# Shaping an antibody against a RelE/ParE toxin

The target is a RelE/ParE family toxin from a type II toxin-antitoxin system in Acidobacteriota, or possibly one domain of it.

Target sequence: MRRIVFSAEAKSDIRAIPQHIAMNILAAIHRFAEHGIGDVKELRGEAGEKRLRVGDYRVRFTEEHPQTLHIHTVRNRKDAYR

The site spans helical stretches between Lys11 and His30, a connecting loop at Ile17 and Pro18, and strand residues Ile4 and Phe6. The binder is an antibody Fv, with its heavy chain (HC) and light chain (LC) each numbered sequentially.

Starting binder: VH: EVQLVESGGGLIQPGGSLRLSCAASGFTLSKYAISWVRQAPGKGLEWVSVILLLGITAYADSVKGRFTISRDNSKNTLYLQMSSLRAEDTAVYYCARNLFIGDGYWGQGTMVTVSS VL: DIQMTQSPFTLSASVGDRVTITCRASQSISSSLNWYQQKPGKAPKLLIYAASTLQSGVPSRFSGSESGTDFTLTISSLQPEDFATYYCQQNYKVETTFGQGTKVEIK

Co-folded model of the target and the binder:
């Protein structure tokens, strides 16, 4: 399983999301880190940035050496790409 | 069957330290949000701390900087390290699984008394 | 922090009475509210989650409802085993908070 590191902003995002939703999002991040399973898309702009879709939420992340997922933000799709 | 068993409570002087344990069985502790909740004698319930999936933590303002929540996944055990204890920390301390979903699993509690 | 203001603090009732307990949230919390029952010396027992969903194994005489920031627990016909203290809990934010409690006593 890849190591998962949350930015301060991503931690703050998770703490502010209704907790039943936040738990689903954290479980989806875990599944992706462990098995590569998830609805992932590469984003335009900053090289290597991707998003994981979880319901109405978007997890923006990069994959960093050595085998680390850096979680940048967790936002509702209405706010995810601003 | 899902069980949570708290231990480590006792009598301690103000300014002292104590570590509480919550042994989980029947489920993998790291897959759930697990909280500490306390109840002073004759008083209501007060949330203390939580550790979420993937290790994100949060604390009540009354305990920030004095209490640390952690877990040992190899022992399926949650901890609450308490330091700089005060009389107002006197309470029964519960661990509880998943305070946000129709889960409803709580331990029996362990009593912490902070007194001279 | 989201404050939960619970009322009444104490309620005297007889077996068979309809009992109503309220909580008011200091801000919108959607339906992110639980109700618990606690008897002396015991851990709290979850009755209702998501404001109105009855937990498995809880008798149908218990129900929950909401209107704006006001939440209500109703016991349609009080039974001897229902004399206890009841708490609401918001779980909208990670800093979850409980109401002060309502003790339901024999009249």
């Amino acid at each position: 399983m890849r190591r998962i590191v949350f930015s301060a902003e991503a931690k703050s995002d998770i703490r502010a999301i209704p907790q039943h939703i936040a738990m689903n999002i954290l479980a989806a991040i875990h599944r992706f880190a462990e098995h590569g399973i998830g609805d992932v898309k590469e984003l335009r702009g900053e090289a290597g940035e991707k998003r994981l879709r979880v319901g109405d939420y978007r997890v923006r992340f990069t994959e960093e050496h050595p085998q680390t997922l850096h979680i940048h933000t967790v936002r509702n799709r209405k706010d995810a790409y601003r | 069957e899902v069980q949570l068993v708290e231990s480590g409570g006792g009598l301690i002087q103000p300014g002292g330290s104590l570590r509480l344990s919550c042994a989980a069985s029947g489920f993998t502790l790291s897959k759930y949000a697990i909280s500490w909740v306390r109840q002073a004698p004759g008083k209501g319930l007060e949330w203390v701390s939580v550790i979420l999936l993937l290790g994100i933590t949060a604390y009540a303002d009354s305990v920030k900087g004095r209490f640390t929540i952690s877990r040992d996944n190899s022992k399926n055990t949650l901890y609450l390290q308490m330091s700089s204890l005060r009389a107002e920390d006197t309470a029964v301390y519960y661990c509880a699984r998943n305070l946000f979903i129709g889960d409803g699993y709580w331990g029996q509690g362990t009593m912490v008394t902070v007194s001279s | 922090d989201i404050q939960m203001t619970q009322s009444p603090f104490t309620l005297s009732a007889s077996v068979g009475d309809r009992v109503t307990i309220t909580c008011r949230a200091s801000q919108s919390i959607s339906s992110s509210l639980n109700w618990y029952q606690q008897k002396p010396g015991k851990a709290p027992k979850l009755l209702i989650y998501a404001a109105s969903t009855l937990q498995s194994g809880v008798p149908s005489r218990f129900s929950g409802s909401e209107s704006g920031t006001d939440f209500t627990l109703t016991i349609s016909s009080l039974q001897p085993e229902d004399f206890a203290t009841y708490y609401c809990q918001q779980n909208y934010k990670v800093e979850t908070t409980f109401g002060q409690g309502t003790k339901v006593e024999i009249k």

Nothing here was measured in a lab: all structures and binding effects are computed. Each round mutates the parent sequence, the best design so far.

## The heavy-chain loops and their neighbors

Is HC L54R with HC T57D a gain-of-affinity change? In CDR-H2, Leu54 nestles against the toxin's Ile4, Phe6, Leu26, Ile29 and His30, while Thr57 makes a backbone hydrogen bond to its Arg15. No, predicted affinity drops sharply, and no reliable pose emerges. Burying arginine's charge in that oily patch is probably costly, though T57D may contribute.

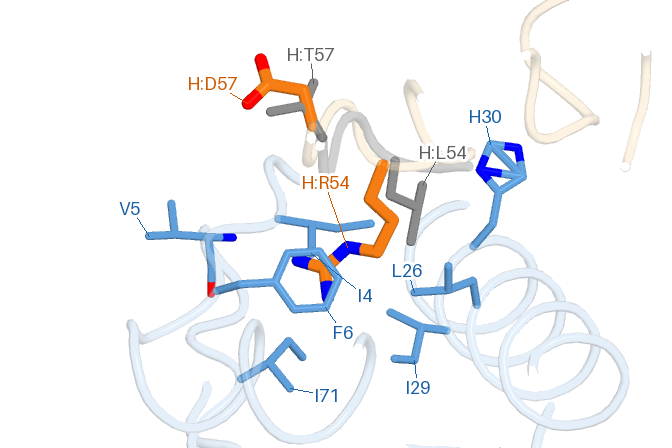
HC L54R and T57D are superposed near target Ile4, Phe6, Leu26 and His30, with old side chains gray, new ones orange and the target blue. These views use one predicted model apiece and draw its polar contacts as dashes; the description keeps to bonds found in a majority of the models.

Is there any binding penalty from HC L54D with HC F100Y? Leu54 covers the same patch, and Phe100 in CDR-H3 rests on target Gln19 and Met23. Yes, a large one is predicted, with no trustworthy placement of the antibody. Aspartate gives up water reluctantly and likely suits the patch poorly, but the tyrosine's effect can't be separated out.

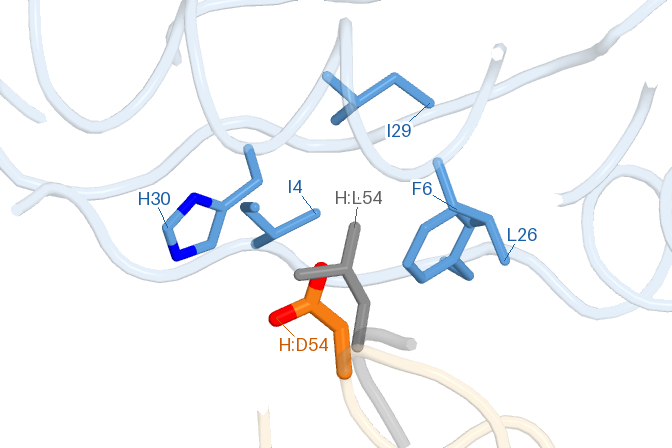
HC L54D sits beside target Ile4, Phe6, Leu26, Ile29 and His30.

After HC L52P and HC F100T, how well does the antibody bind? Leu52 leans on target Leu26, and Phe100 on Gln19 and Met23. It probably binds far less well than before. The pose changes, with Pro52 grazing Met23 and Thr100 making a backbone hydrogen bond to target Arg31. Shrinking both hydrophobic side chains may leave too little to hold the original orientation.

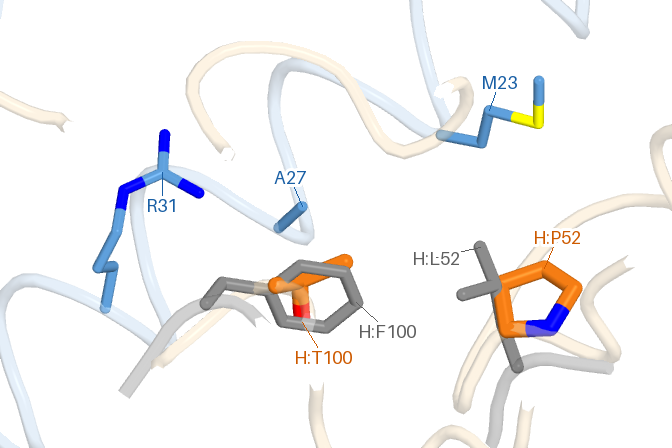
HC L52P and F100T are superposed near target Met23, Ala27 and Arg31.

Do HC L54Q and LC N91T affect binding? Leu54 occupies its patch around target Phe6 and Leu26, while Asn91 in CDR-L3 only brushes target Gln19. They seem to: predicted binding weakens greatly, and the pose becomes uncertain. Glutamine is uncharged, so if position 54 is responsible, even a neutral polar group is a poor substitute.

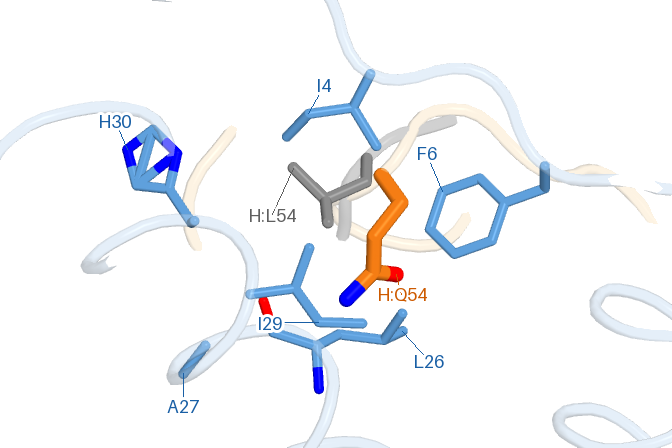
HC L54Q is superposed near target Ile4, Phe6, Leu26 and His30.

If HC L54P and HC I56T were the only differences from the parent sequence, would binding stay the same? Next to Leu54's patch, Ile56 contacts target Phe6, Ile14 and Arg15. No, it is predicted to fall steeply, with no dependable pose. Proline is short and constrains the backbone, while threonine offers less nonpolar surface than isoleucine, so either could undermine the hydrophobic cluster.

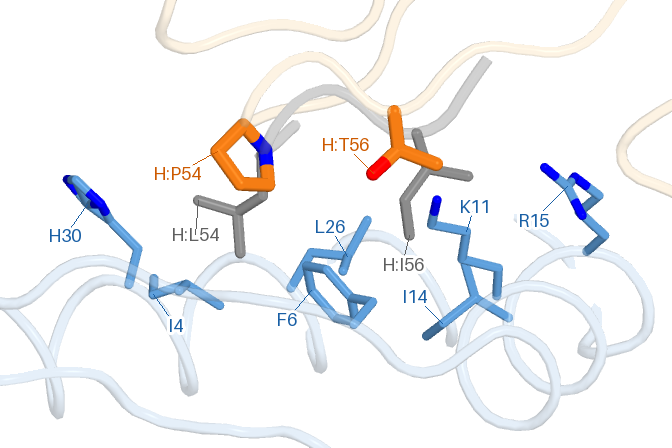
HC L54P and I56T are superposed near target Phe6, Ile14, Arg15 and Leu26.

## The target's loop and the helix beside it

Do LC S32Y and LC K93R improve binding, or are they a liability? Ser32 in CDR-L1 just reaches target His20, and Lys93 in CDR-L3 skims Arg15 and Gln19. They improve predicted binding, and both join the parent sequence. Tyr32 now lies against Pro18 and His20, and Arg93 against Ala16, although LC Tyr92 loses its packing on Pro18. Larger side chains plausibly cover this edge better, with aromatic rings being good partners for proline, but the credit belongs to the pair.

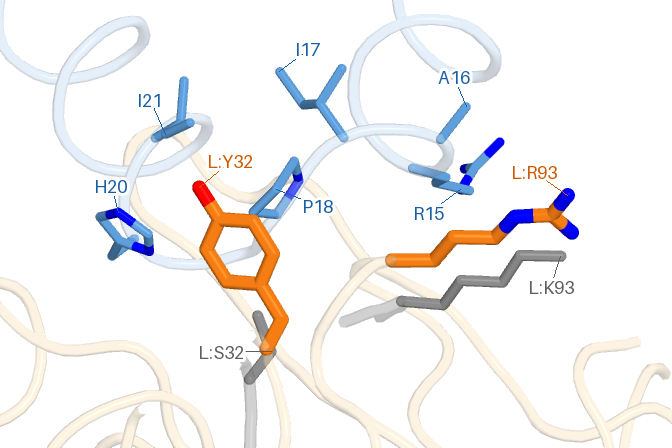
LC S32Y and K93R face target Ala16, Pro18 and His20.

Is HC Y32L a gain-of-affinity substitution? This tyrosine, in CDR-H1, makes only glancing contact with target Met23. No, it reduces predicted affinity. Leucine grazes Met23 too, but HC Phe100 no longer packs against that methionine. The tyrosine may therefore work indirectly, by supporting CDR-H3.

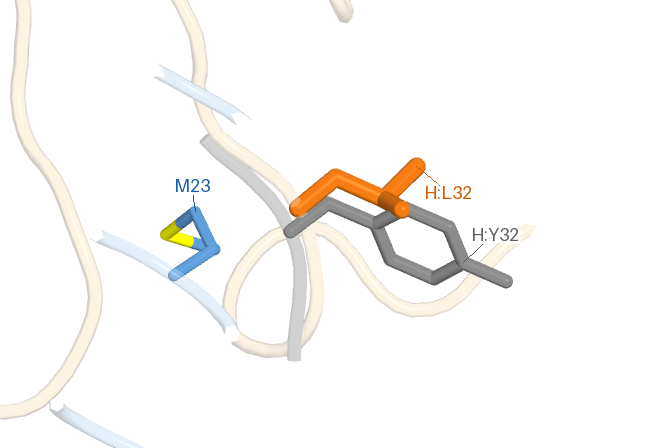
HC Y32L appears beside target Met23.

Do HC T57N and LC N91D carry a binding penalty? Thr57 has its backbone hydrogen bond to target Arg15, and Asn91 lightly touches Pro18 and Gln19. None is predicted; they bring a bonus, and both are carried forward. The new residues make the same contacts as the old, so the contacts don't explain the gain.

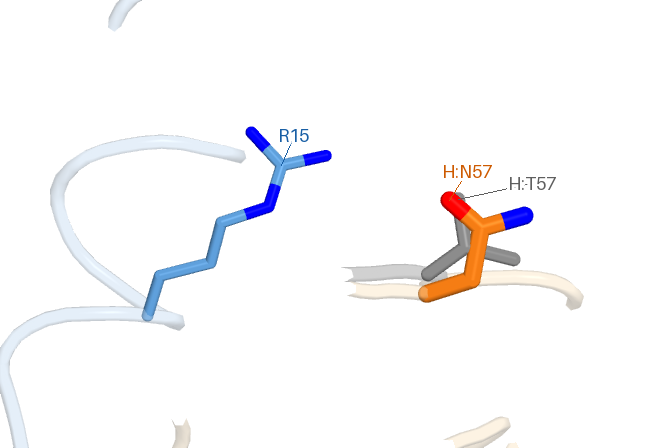
HC T57N is shown with target Arg15.

With HC N57T and HC F100L, how well does the antibody bind? Asn57 holds the Arg15 bond, and Phe100 now spans target Gln19, His20 and Met23. Binding is probably weaker than before. The restored threonine keeps the bond, but Leu100 reaches only Gln19 and His20. HC Ala33 and Leu52 pick up Gln19, while LC Val94 loses its hydrogen bond to it. Less coverage of Met23 is a plausible cause, though the reversion could matter too.

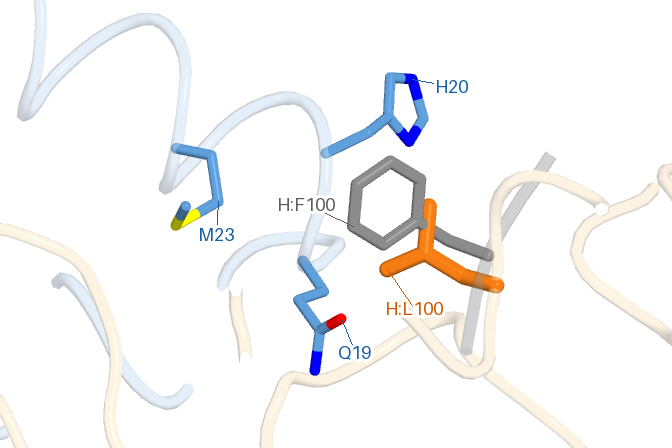
HC F100L lies near target Gln19, His20 and Met23.

## Across CDR-H2 and CDR-L3

Do HC L53I and LC V94I change how the antibody binds? Leu53 sits on target Met23, Leu26 and Ala27. Val94 pairs backbone to backbone with Arg15 and Ile17, packs against Arg15 and Gln19, and makes a further backbone hydrogen bond to Gln19. They seem to: predicted binding weakens. Ile53 keeps leucine's contacts, but Ile94 loses the pairing with Arg15 and Ile17. Its extra carbon may push the backbones out of alignment.

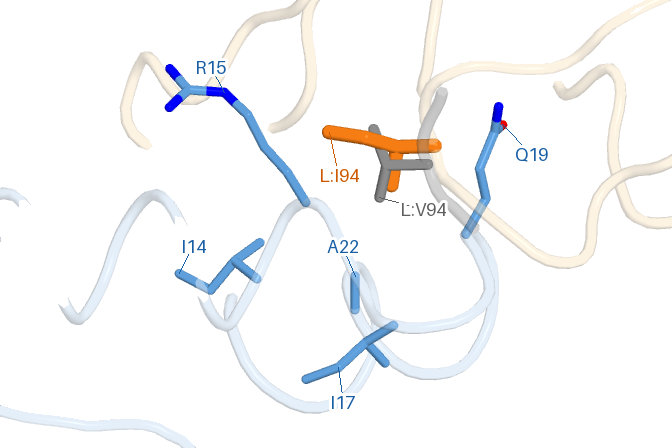
LC V94I is shown among target Arg15, Ile17 and Gln19.

If only HC L54K and LC Y92W set a design apart from the parent sequence, would binding be unchanged? Leu54 still fills the patch around target Phe6, and Tyr92 skirts Ala16, Ile17 and Pro18. No, a large decrease is predicted, without a credible pose. Lysine's charged tip probably suits the patch badly, though the bulky tryptophan can't be cleared.

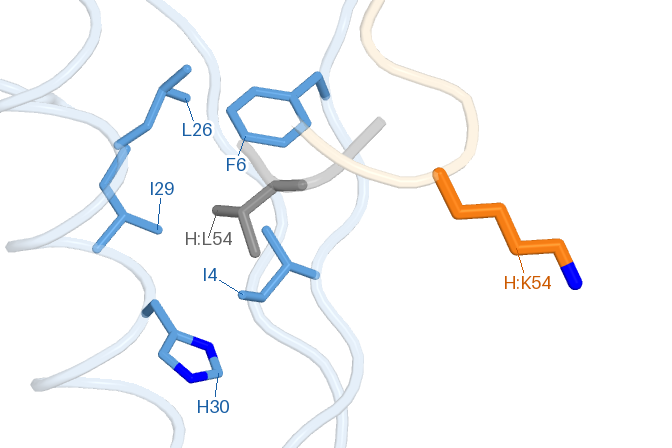
HC L54K is superposed near target Ile4, Phe6, Leu26 and Ile29.

Does LC V94I alone improve binding, or is it a liability? Valine here supplies the backbone bonds to target Arg15, Ile17 and Gln19. It is a serious liability in the prediction. Isoleucine adds packing on Ile14 and Ala22 but keeps only the Arg15 bond. HC Ile101 gains contact with His20, while HC Ala58 lets go of Arg15. Both Ile94 designs lose the Ile17 bond, suggesting that backbone alignment outweighs extra packing. Why the version with HC L53I suffers less is unclear.

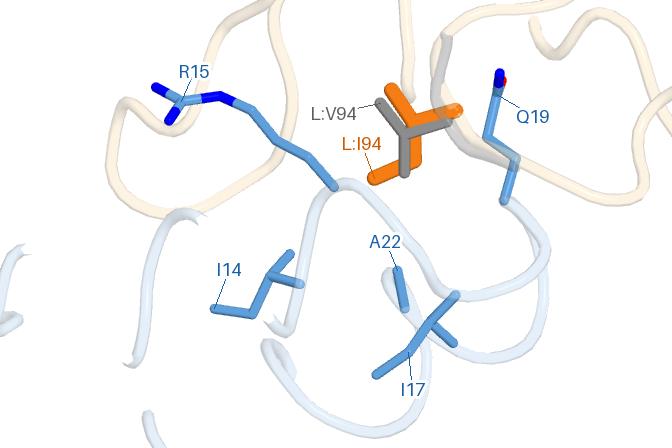
LC V94I appears with target Ile14, Arg15, Ile17, Gln19 and Ala22.

## CDR-H3 and the helix face

Is HC F100L by itself a gain-of-affinity substitution? The phenylalanine ring lies across target Gln19, His20 and Met23. No, predicted affinity falls. Leucine again keeps Gln19 and His20 but misses Met23, so this mutation is costly even without N57T. The broad ring likely provides reach and a favorable face for methionine's sulfur.

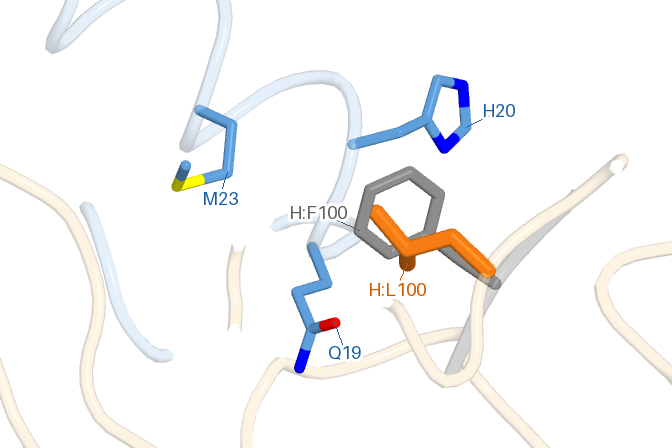
HC F100L is drawn against target Gln19, His20 and Met23.

Is there a binding penalty from HC I101T? In the current parent sequence, Ile101 only brushes target His20. None; it is a predicted bonus, and the mutation is kept. Threonine makes no consistent target contact, so no new interaction explains the gain. A smaller, more polar residue may simply suit a spot with little to pack against.

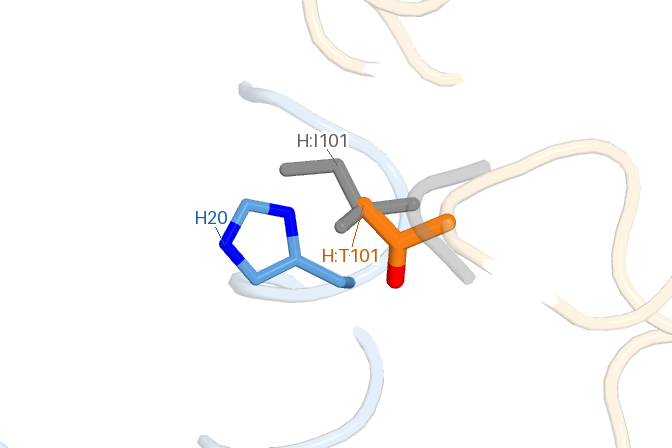
HC I101T is shown near target His20.

After HC L52I and HC L99Q, how well does the antibody bind? Leu52 now contacts target Met23 and Leu26, and Leu99 grazes Gln19. It probably binds much less well. Ile52 keeps leucine's contacts and Gln99 grazes His20, but HC Phe100 loses Gln19 and Met23, and HC Ala33 trades Met23 for Gln19. Either mutation might disturb the packing around the methionine.

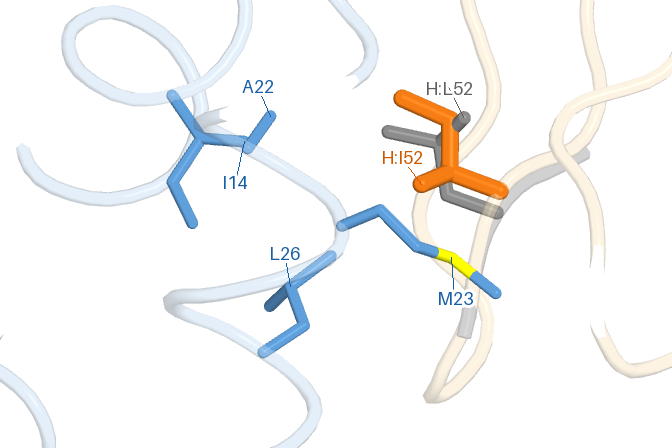
HC L52I sits near target Ile14, Ala22, Met23 and Leu26.

## What this target wants

The best design combines HC T57N and I101T with LC S32Y, N91D and K93R. It is predicted to bind far better than the start, with a confidently modelled interface.

Best design: VH: EVQLVESGGGLIQPGGSLRLSCAASGFTLSKYAISWVRQAPGKGLEWVSVILLLGINAYADSVKGRFTISRDNSKNTLYLQMSSLRAEDTAVYYCARNLFTGDGYWGQGTMVTVSS VL: DIQMTQSPFTLSASVGDRVTITCRASQSISSYLNWYQQKPGKAPKLLIYAASTLQSGVPSRFSGSESGTDFTLTISSLQPEDFATYYCQQDYRVETTFGQGTKVEIK

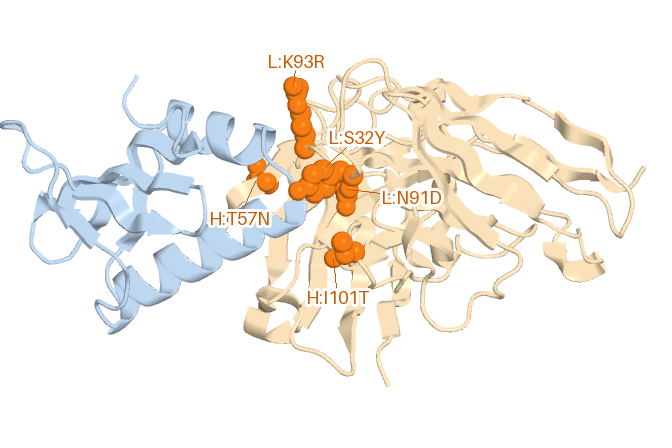
The whole complex shows the target in pale blue, the binder in pale orange and side chains that differ from the start as orange spheres.

The predictions favor a hydrophobic CDR-H2, with HC Leu52, Leu53, Leu54 and Ile56 covering the surface around target Phe6 and Leu26. Every design that puts a charged, polar or proline residue at HC 54 loses a reliable pose, although each also carries another mutation.

Target Met23 appears to want an aromatic ring at HC 100, with HC Ala33 alongside and HC Tyr32 in support. At the target's loop, the predictions favor a compact valine at LC 94 that preserves backbone pairing with Arg15 and Ile17.

The predicted gains come around this core: LC Tyr32 with Arg93, HC Asn57 with LC Asp91, and a small polar residue at HC 101. The changes to avoid are those that put polarity into the hydrophobic patch, shrink the ring over Met23 or add bulk at LC 94.